The target is a recombinase family protein from Nocardia, or possibly one domain of it.

Target sequence: MRRRPAAVGYLRRDVSGARQQWDEVLIRSLAQRFGYDLSKTVVFGAETEDTVGRLMNVARRLGTDAVIVPSAAHFDGDVPGELVQVCDVITVAPEYTYARRPSSPFADEVQGPRPA

Starting minibinder: ESMLDMFKRFMRELGFDDEEFARREYRKMREKLRASGMDEEEMEREMKRMMRELLEEMRASQQ

Co-folded model of the target and the binder:
């Protein structure tokens, strides 16, 4: 049986607020529709330090192809380029994919999120 | 039933047309809301409000 690409959900509890359970539904729904095997959703609080570094560690350990997040607000409005070097990052609202961009000697100018 | 049908429609408007998955997600949502202490009337009110708010927000984000 061929394995599906792997995904990890991500959200900040303080950004989701009262809608956290709904954000989790949105993440699971997108993973299902896109054909990902979603292992879990990582939830961090406001006091969590180095959320991006910790998320990257989780993504590496799980062999993650994509991180799925409700919106860029969970990265303070900017999807980190260092995360996109490791895996795809997919937002639900707006629905958008920051395709993985590994470093290369000549590709520094073609990185970062694409504005809507 | 009425709430489940509304939830299925909500999922379809998000681009998600898998009824069995929608039914499972509906069940999970009800379990979470019930565990938080809501009765049936409170759950219906909360779910209708959130579905409306999320659809409005997602439509606005795509413009």
């Amino acid at each position: 049986m061929r394995r599906r690409p792997a995904a990890v959900g991500y959200l900040r509890r303080d950004v989701s607020g009262a809608r956290q359970q709904w954000d989790e539904v949105l993440i699971r729904s997108l993973a299902q529709r896109f054909g990902y095997d979603l292992s879990k959703t990582v939830v961090f609080g406001a006091e969590t330090e180095d959320t991006v570094g910790r998320l990257m560690n989780v993504a590496r350990r799980l062999g993650t192809d994509a991180v799925i997040v409700p919106s860029a607000a969970h990265f303070d409005g900017d999807v980190p380029g260092e995360l996109v070097q490791v895996c795809d990052v997919i937002t639900v609202a707006p629905e958008y994919t920051y395709a993985r961009r590994p470093s290369s000697p000549f590709a520094d100018e073609v990185q970062g999120p694409r504005p809507a | 039933e009425s709430m489940l049908d509304m939830f299925k429609r909500f999922m379809r408007e998000l681009g998600f047309d898998d009824e069995e998955f929608a039914r499972r997600e509906y069940r999970k949502m009800r379990e979470k809301l019930r565990a938080s202490g809501m009765d049936e009337e409170e759950m219906e009110r909360e779910m209708k409000r959130m579905m409306r708010e999320l659809l409005e927000e997602m439509r606005a984000s795509q413009q």

All structures and binding effects here are computed predictions, not measurements.

Problem: What follows from changing the binder's methionine 11 to leucine and lysine 28 to arginine?

Solution: The modelled interaction gets stronger, and this mutant becomes the parent sequence. In helix 1, Met11 packs against target Val25, whereas Leu11 only grazes Val25 and Ser29. In helix 2, binder Arg28 remains near the like-charged target Arg28 but adds packing, as flat guanidinium groups can. Neither edit can be credited individually.

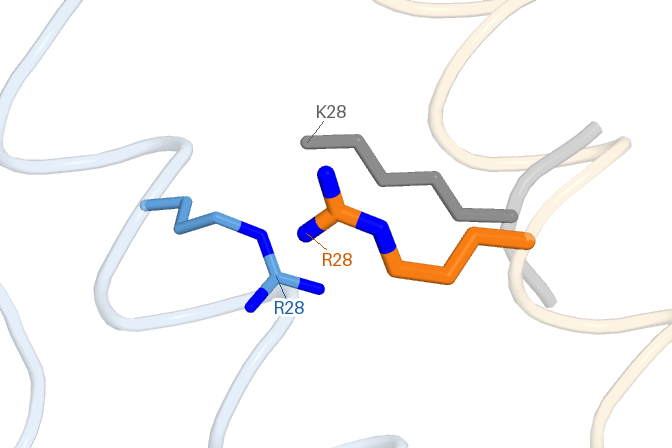
Lysine 28 to arginine beside target Arg28, with the old side chain gray, the new one orange and the target blue. Only one of the repeated predictions is pictured each time, with dashes for its possible hydrogen bonds; a bond that most other predictions lack is treated as absent in the text.

Problem: How does leucine 54 to serine, in helix 3, compare with the parent sequence?

Solution: It is predicted to be very harmful and is dropped. Leu54 rests against target Trp22, while Ser54 has no lasting contact. Serine is probably too short to replace that packing with another interaction.

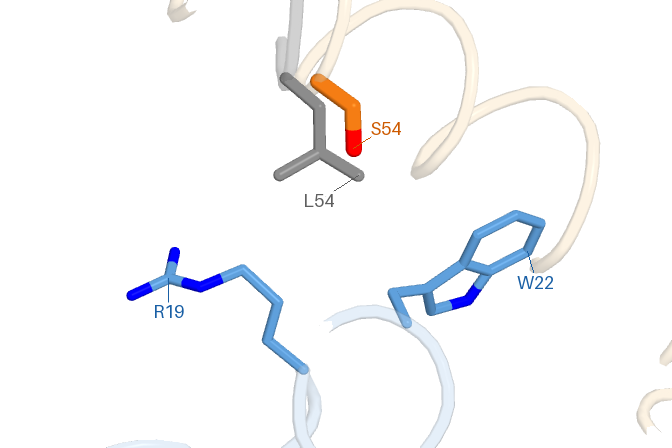
Leucine 54 to serine, with target Arg19 and Trp22.

Problem: What happens on changing glutamate 25 to leucine in helix 2?

Solution: The mutant is predicted to bind much worse and is discarded. Glu25 packs against target Arg28 and forms a salt bridge with it. With leucine, the binder cannot be placed reliably, which suggests that the charge pair helps position it.

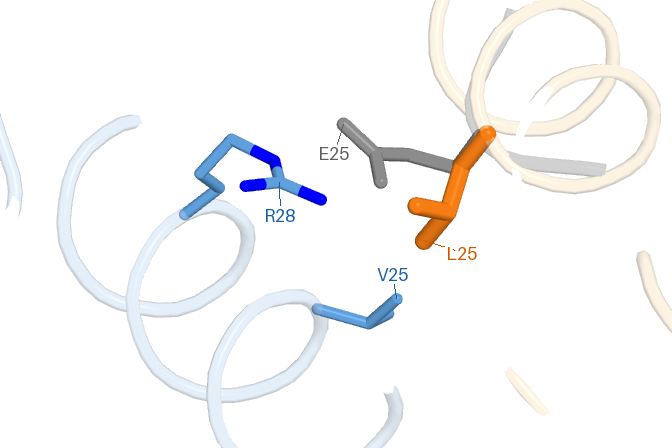
Glutamate 25 to leucine, laid onto the earlier pose, with target Val25 and Arg28.

Problem: Suppose binder arginine 28 goes to lysine and methionine 58 to leucine. What results?

Solution: The pair is predicted to be harmless, without gain, so the parent sequence stays. Lys28 gives up packing on target Arg28 while remaining near its charge. In helix 3, Leu58 touches target Val92 and Ala93 as methionine does, a reasonable exchange between similarly sized hydrophobic residues.

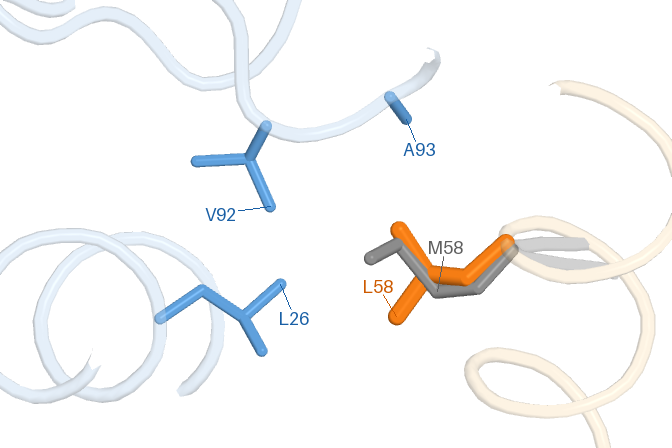
Methionine 58 to leucine, with target Leu26, Val92 and Ala93.

Problem: What does phenylalanine 16 to valine do in the loop after helix 1?

Solution: It is predicted to stabilize the complex and joins the parent sequence. Phe16 lies against target Gln32 and Arg33, and Val16 against Ser29 and Gln32. Binder Leu14 gains packing on target Leu26, while binder Met58 leaves Val92 and Ala93. The smaller side chain may let the end of helix 1 settle closer.

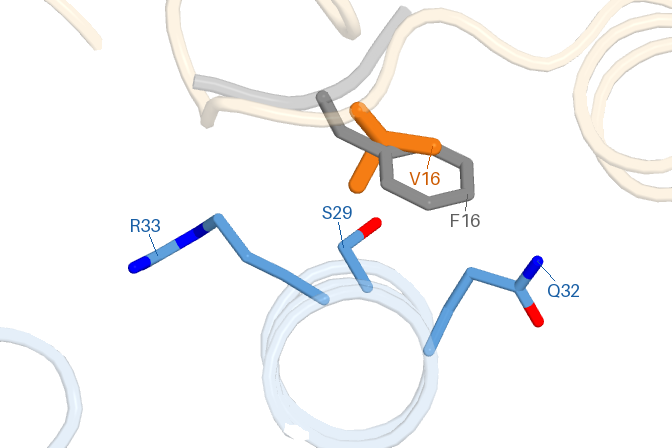
Phenylalanine 16 to valine, with target Ser29, Gln32 and Arg33.

Problem: What is the effect of returning leucine 11 to methionine?

Solution: Predicted binding is about the same, and leucine stays. Both side chains merely brush target Val25 and Ser29, so leucine alone does not appear essential to the earlier gain.

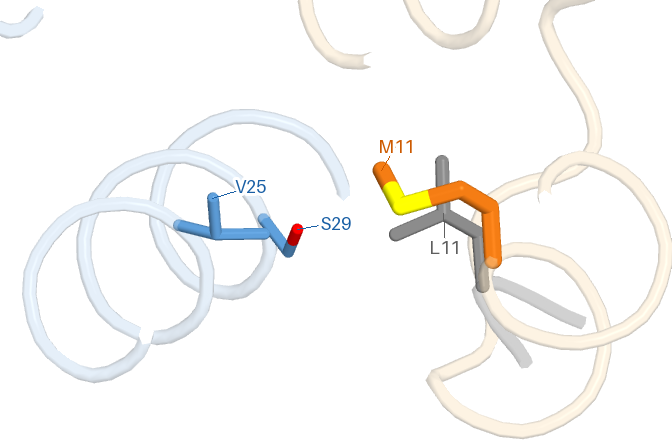
Leucine 11 to methionine, with target Val25 and Ser29.

Problem: How does glutamate 1 to methionine affect the complex?

Solution: The edit is predicted to be neutral and is not kept. Neither residue at the binder's N-terminus makes steady contact with the target, which probably explains why the charge is dispensable.

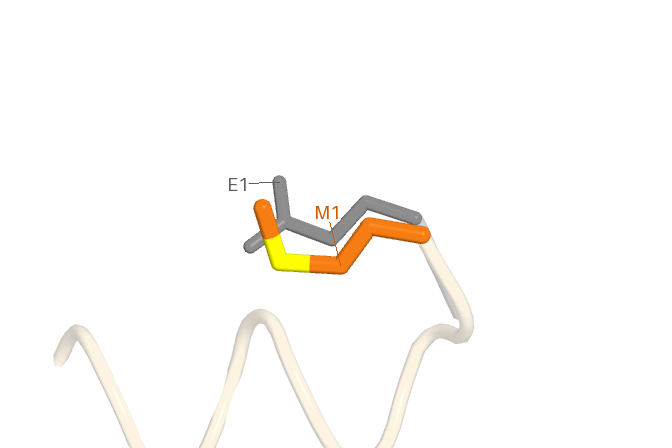
Glutamate 1 to methionine, with no target residue near enough to draw.

Problem: What comes of phenylalanine 21 to tyrosine in helix 2?

Solution: The modelled interaction holds steady, and phenylalanine remains. Phe21 packs against target Arg28, Ser29 and Gln32. Tyr21 keeps the Ser29 and Gln32 packing, and hydrogen bonds to Ser29 and to the backbone of Arg28 and Ser29. These bonds may only offset the lost packing and the cost of taking a hydroxyl out of water.

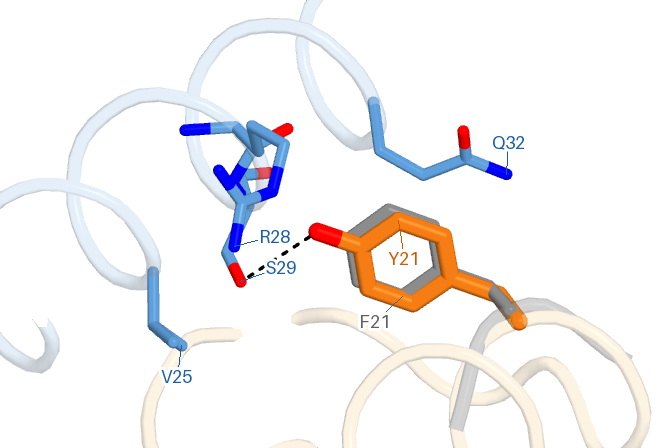
Phenylalanine 21 to tyrosine, with target Val25, Arg28, Ser29 and Gln32.

Problem: How does serine 61 to tyrosine fare near the end of helix 3?

Solution: It is predicted to be harmless but no improvement, so serine stays. Either residue touches target Ala93 and Pro94, while the mutant loses binder Gln62's hydrogen bond to the backbone of target Glu95. There seems to be room for a ring, but little reward.

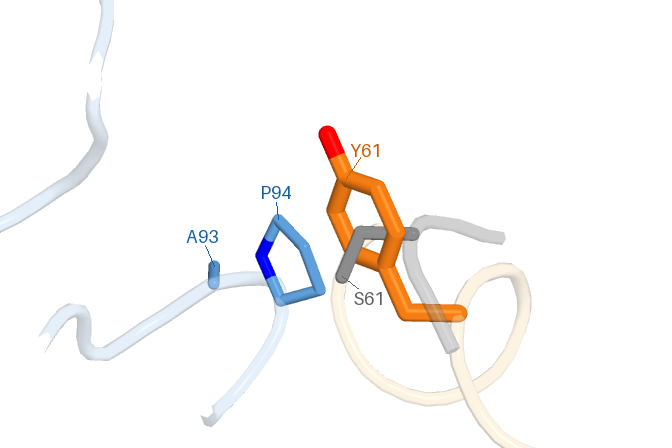
Serine 61 to tyrosine, with target Ala93 and Pro94.

Problem: What follows from glutamate 57 to leucine in helix 3?

Solution: The mutant is expected to bind about as well and is set aside. Glu57's salt bridge with target Arg19 gives way to a glancing contact, while binder Leu54 gains packing on Arg19. That packing may compensate, or the bridge may contribute little.

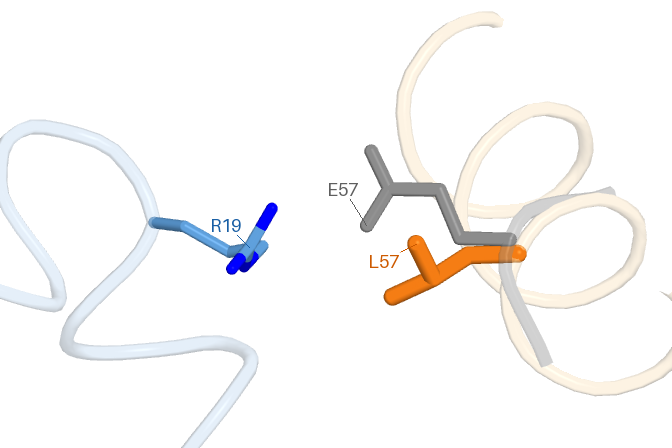
Glutamate 57 to leucine, with target Arg19.

Problem: What happens when helix 1 carries phenylalanine 10 to isoleucine?

Solution: The edit is predicted to destabilize the complex greatly and is dropped. Phe10 packs against target Trp22, whereas Ile10 has no steady partner. Binder Phe7 gains target Val25, but binder Val16, Met47 and Ser61 lose packing on Gln32, Trp22 and Pro94, respectively. A shorter, branched side chain apparently cannot replace the ring's reach.

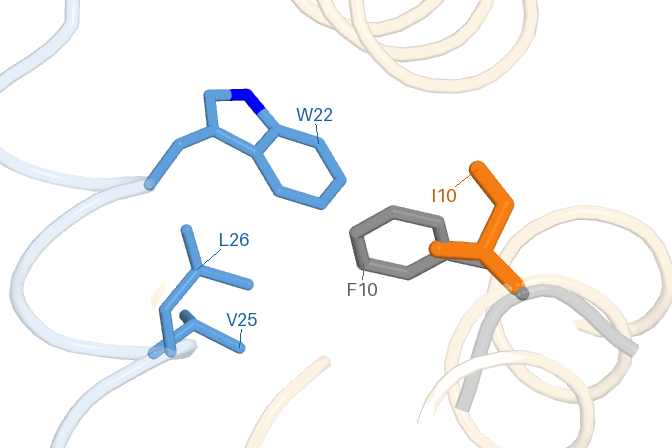
Phenylalanine 10 to isoleucine, with target Trp22, Val25 and Leu26.

Problem: How does a mutant combining phenylalanine 10 to tyrosine with glutamate 25 to alanine fare?

Solution: The modelled interaction gets much weaker, and neither edit is kept. In the parent sequence these positions meet target Trp22 and Arg28, but the mutant has no dependable bound arrangement. Losing the salt bridge could be sufficient, so tyrosine's own effect is unknown.

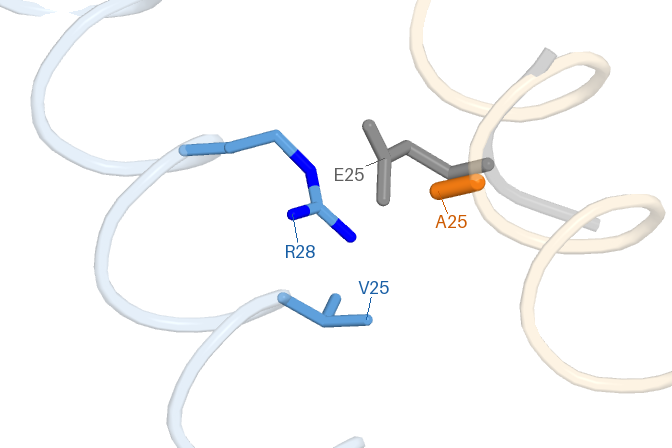
Glutamate 25 to alanine, laid onto the earlier pose, with target Val25 and Arg28.

Problem: What is the result of phenylalanine 21 to leucine?

Solution: This edit is predicted to be very harmful, so phenylalanine stays. Leu21 retains target Ser29 and Gln32 but loses Arg28, and the binder shifts. New contacts, including a hydrogen bond from binder Arg24 to target Gln32, come with losses such as binder Leu14's backbone hydrogen bond to target Arg33. Since tyrosine is tolerated, an aromatic ring's size and shape probably matter here.

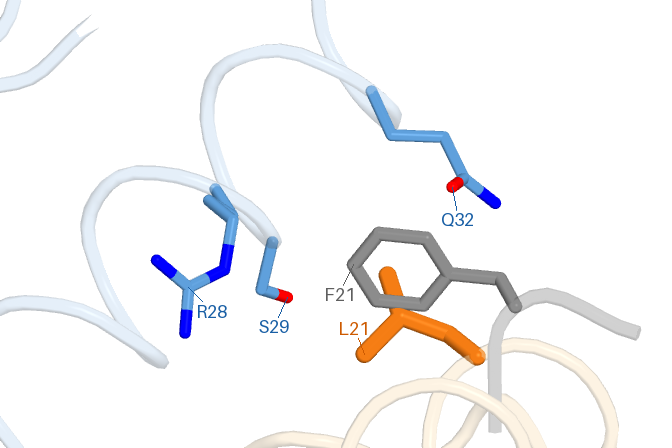
Phenylalanine 21 to leucine, with target Arg28, Ser29 and Gln32.

Problem: What do glutamate 25 to leucine and glutamine 62 to glutamate do together?

Solution: The mutant is predicted to bind far worse and is discarded. The binder moves, with Leu25 packing on target Gln21 instead of pairing with Arg28. At the end of helix 3, Glu62 loses glutamine's packing on target Pro94 and its hydrogen bond to the Glu95 backbone. Leu25 is already very harmful alone in an earlier prediction, so Glu62's share is unclear.

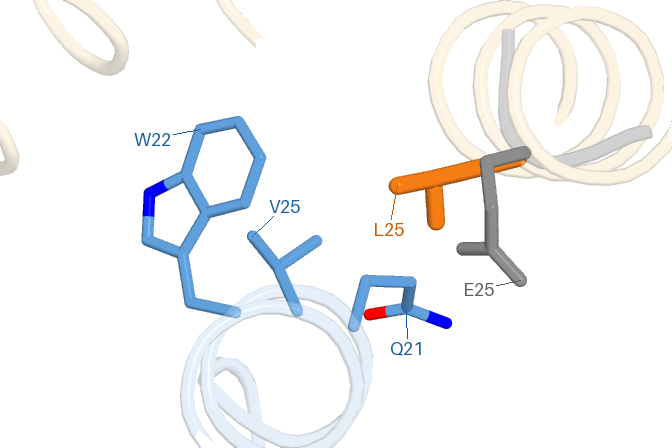
Glutamate 25 to leucine, with the old binder laid onto the new pose, near target Gln21, Trp22 and Val25.

Problem: How does leucine 54 to asparagine compare with the parent sequence?

Solution: Predicted binding barely changes, and leucine is retained. Asn54 trades packing on target Trp22 for a hydrogen bond to Arg19. Asparagine is longer than serine and close to leucine in shape, so it may be tolerated because it still reaches a partner.

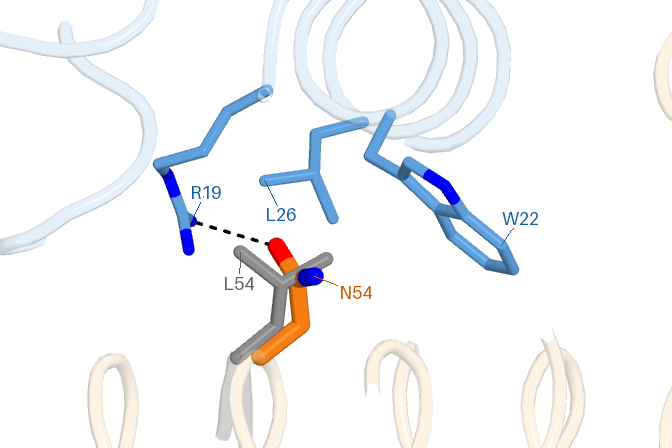
Leucine 54 to asparagine, with target Arg19, Trp22 and Leu26.

Problem: What results from leucine 11 to methionine plus methionine 29 to leucine?

Solution: Together they are predicted to be harmless, but neither is adopted. Position 11 still skims target Val25 and Ser29. In helix 2, Leu29 keeps methionine's packing on target Trp22 but loses Gln21, while binder Phe7 and Val16 leave Trp22 and Gln32, respectively. Hydrophobic contact with the tryptophan may be enough at position 29.

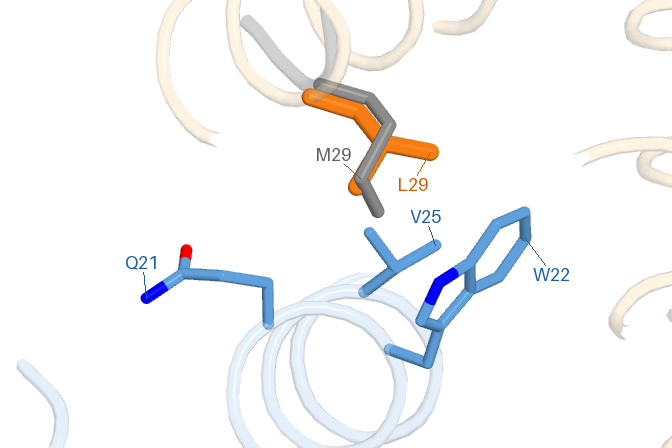
Methionine 29 to leucine, with target Gln21, Trp22 and Val25.

Problem: What happens with methionine 29 to glutamine and alanine 60 to arginine?

Solution: The pair is predicted to destabilize the complex severely and is dropped. Gln29 hydrogen bonds to target Gln21 but no longer packs on it or Trp22. The binder shifts, and its Glu25 packs on target Val25 instead of Arg28. Position 60, in helix 3, has no steady contact either way, making polar Gln29 the likelier cause, though it is not tested alone.

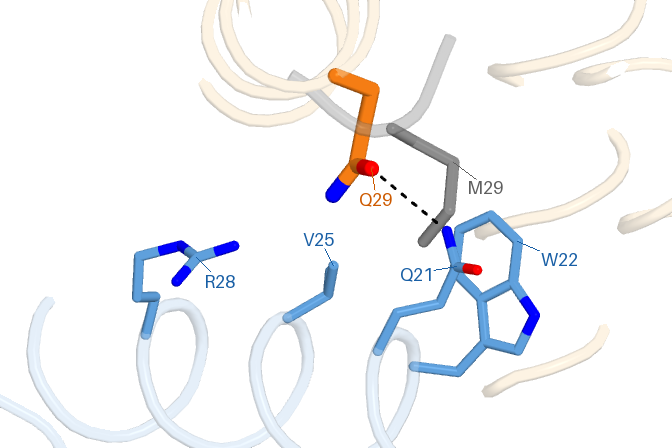
Methionine 29 to glutamine, with target Gln21, Trp22, Val25 and Arg28.

Problem: What does binder arginine 28 to lysine do by itself?

Solution: The modelled interaction is essentially unchanged, and arginine stays. Lysine loses the packing against target Arg28 and keeps the nearby like charge. That packing seems dispensable, and the contacts leave the gain from the original pair of edits unexplained.

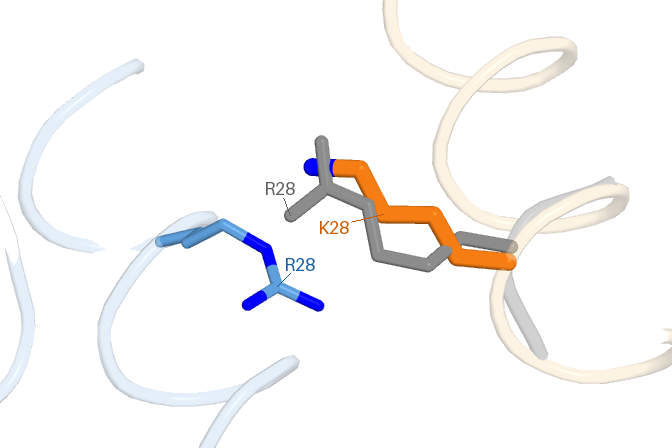
Binder arginine 28 to lysine, with target Arg28.

Problem: How does methionine 50 to glutamine fare in helix 3?

Solution: It is predicted to be neutral and is not carried forward. Met50 packs against target Arg19 and Trp22, and Gln50 retains only Trp22. Glutamine's similar length probably lets it cover the ring despite its polar tip.

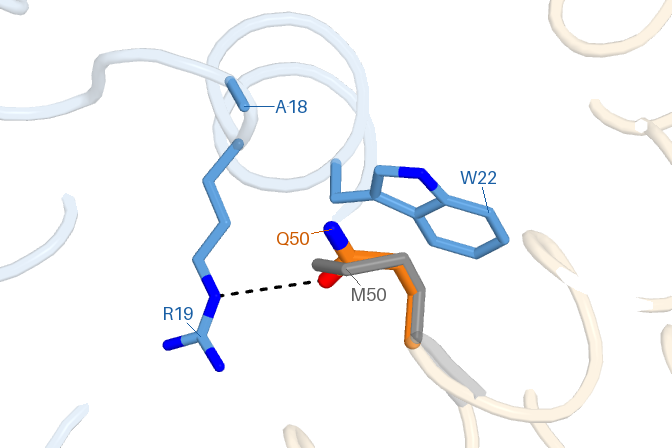
Methionine 50 to glutamine, with target Ala18, Arg19 and Trp22.

The best design carries methionine 11 to leucine, phenylalanine 16 to valine and lysine 28 to arginine. It is predicted to bind far better than the start, with a confidently modelled interface.

Final sequence: ESMLDMFKRFLRELGVDDEEFARREYRRMREKLRASGMDEEEMEREMKRMMRELLEEMRASQQ

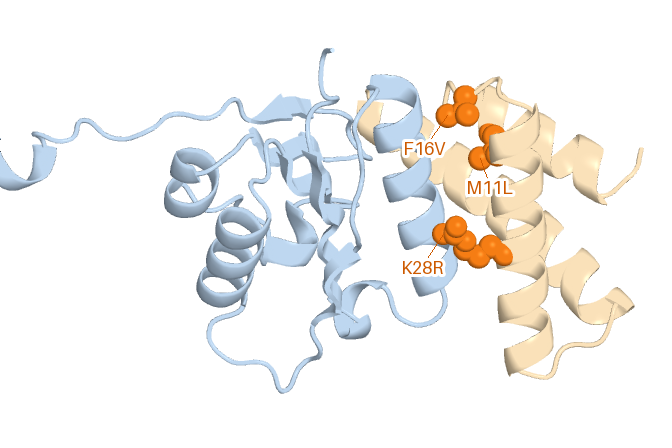
The final complex, with the target pale blue, the binder pale orange and side chains that differ from the start as orange spheres.

The predictions favor a binder that surrounds target Trp22 with hydrophobic side chains, here Phe7, Phe10, Met29, Met47, Met50, Met51 and Leu54. Binder position 10 favors phenylalanine over isoleucine, and position 29 appears to suit methionine or leucine. Position 54 accepts leucine or asparagine, both of which reach the target, and position 50 accepts glutamine.

Farther along the same target helix, the predictions favor binder Glu25 paired with target Arg28, an aromatic ring at binder position 21 beside target Ser29 and Gln32, and valine over phenylalanine at position 16. Binder positions 1, 11, 28, 57, 58 and 61 tolerate the alternatives tried. The changes to avoid are removing the charge at 25, replacing the rings at 10 or 21 with aliphatic side chains, shrinking 54 to serine and, less certainly, making 29 polar.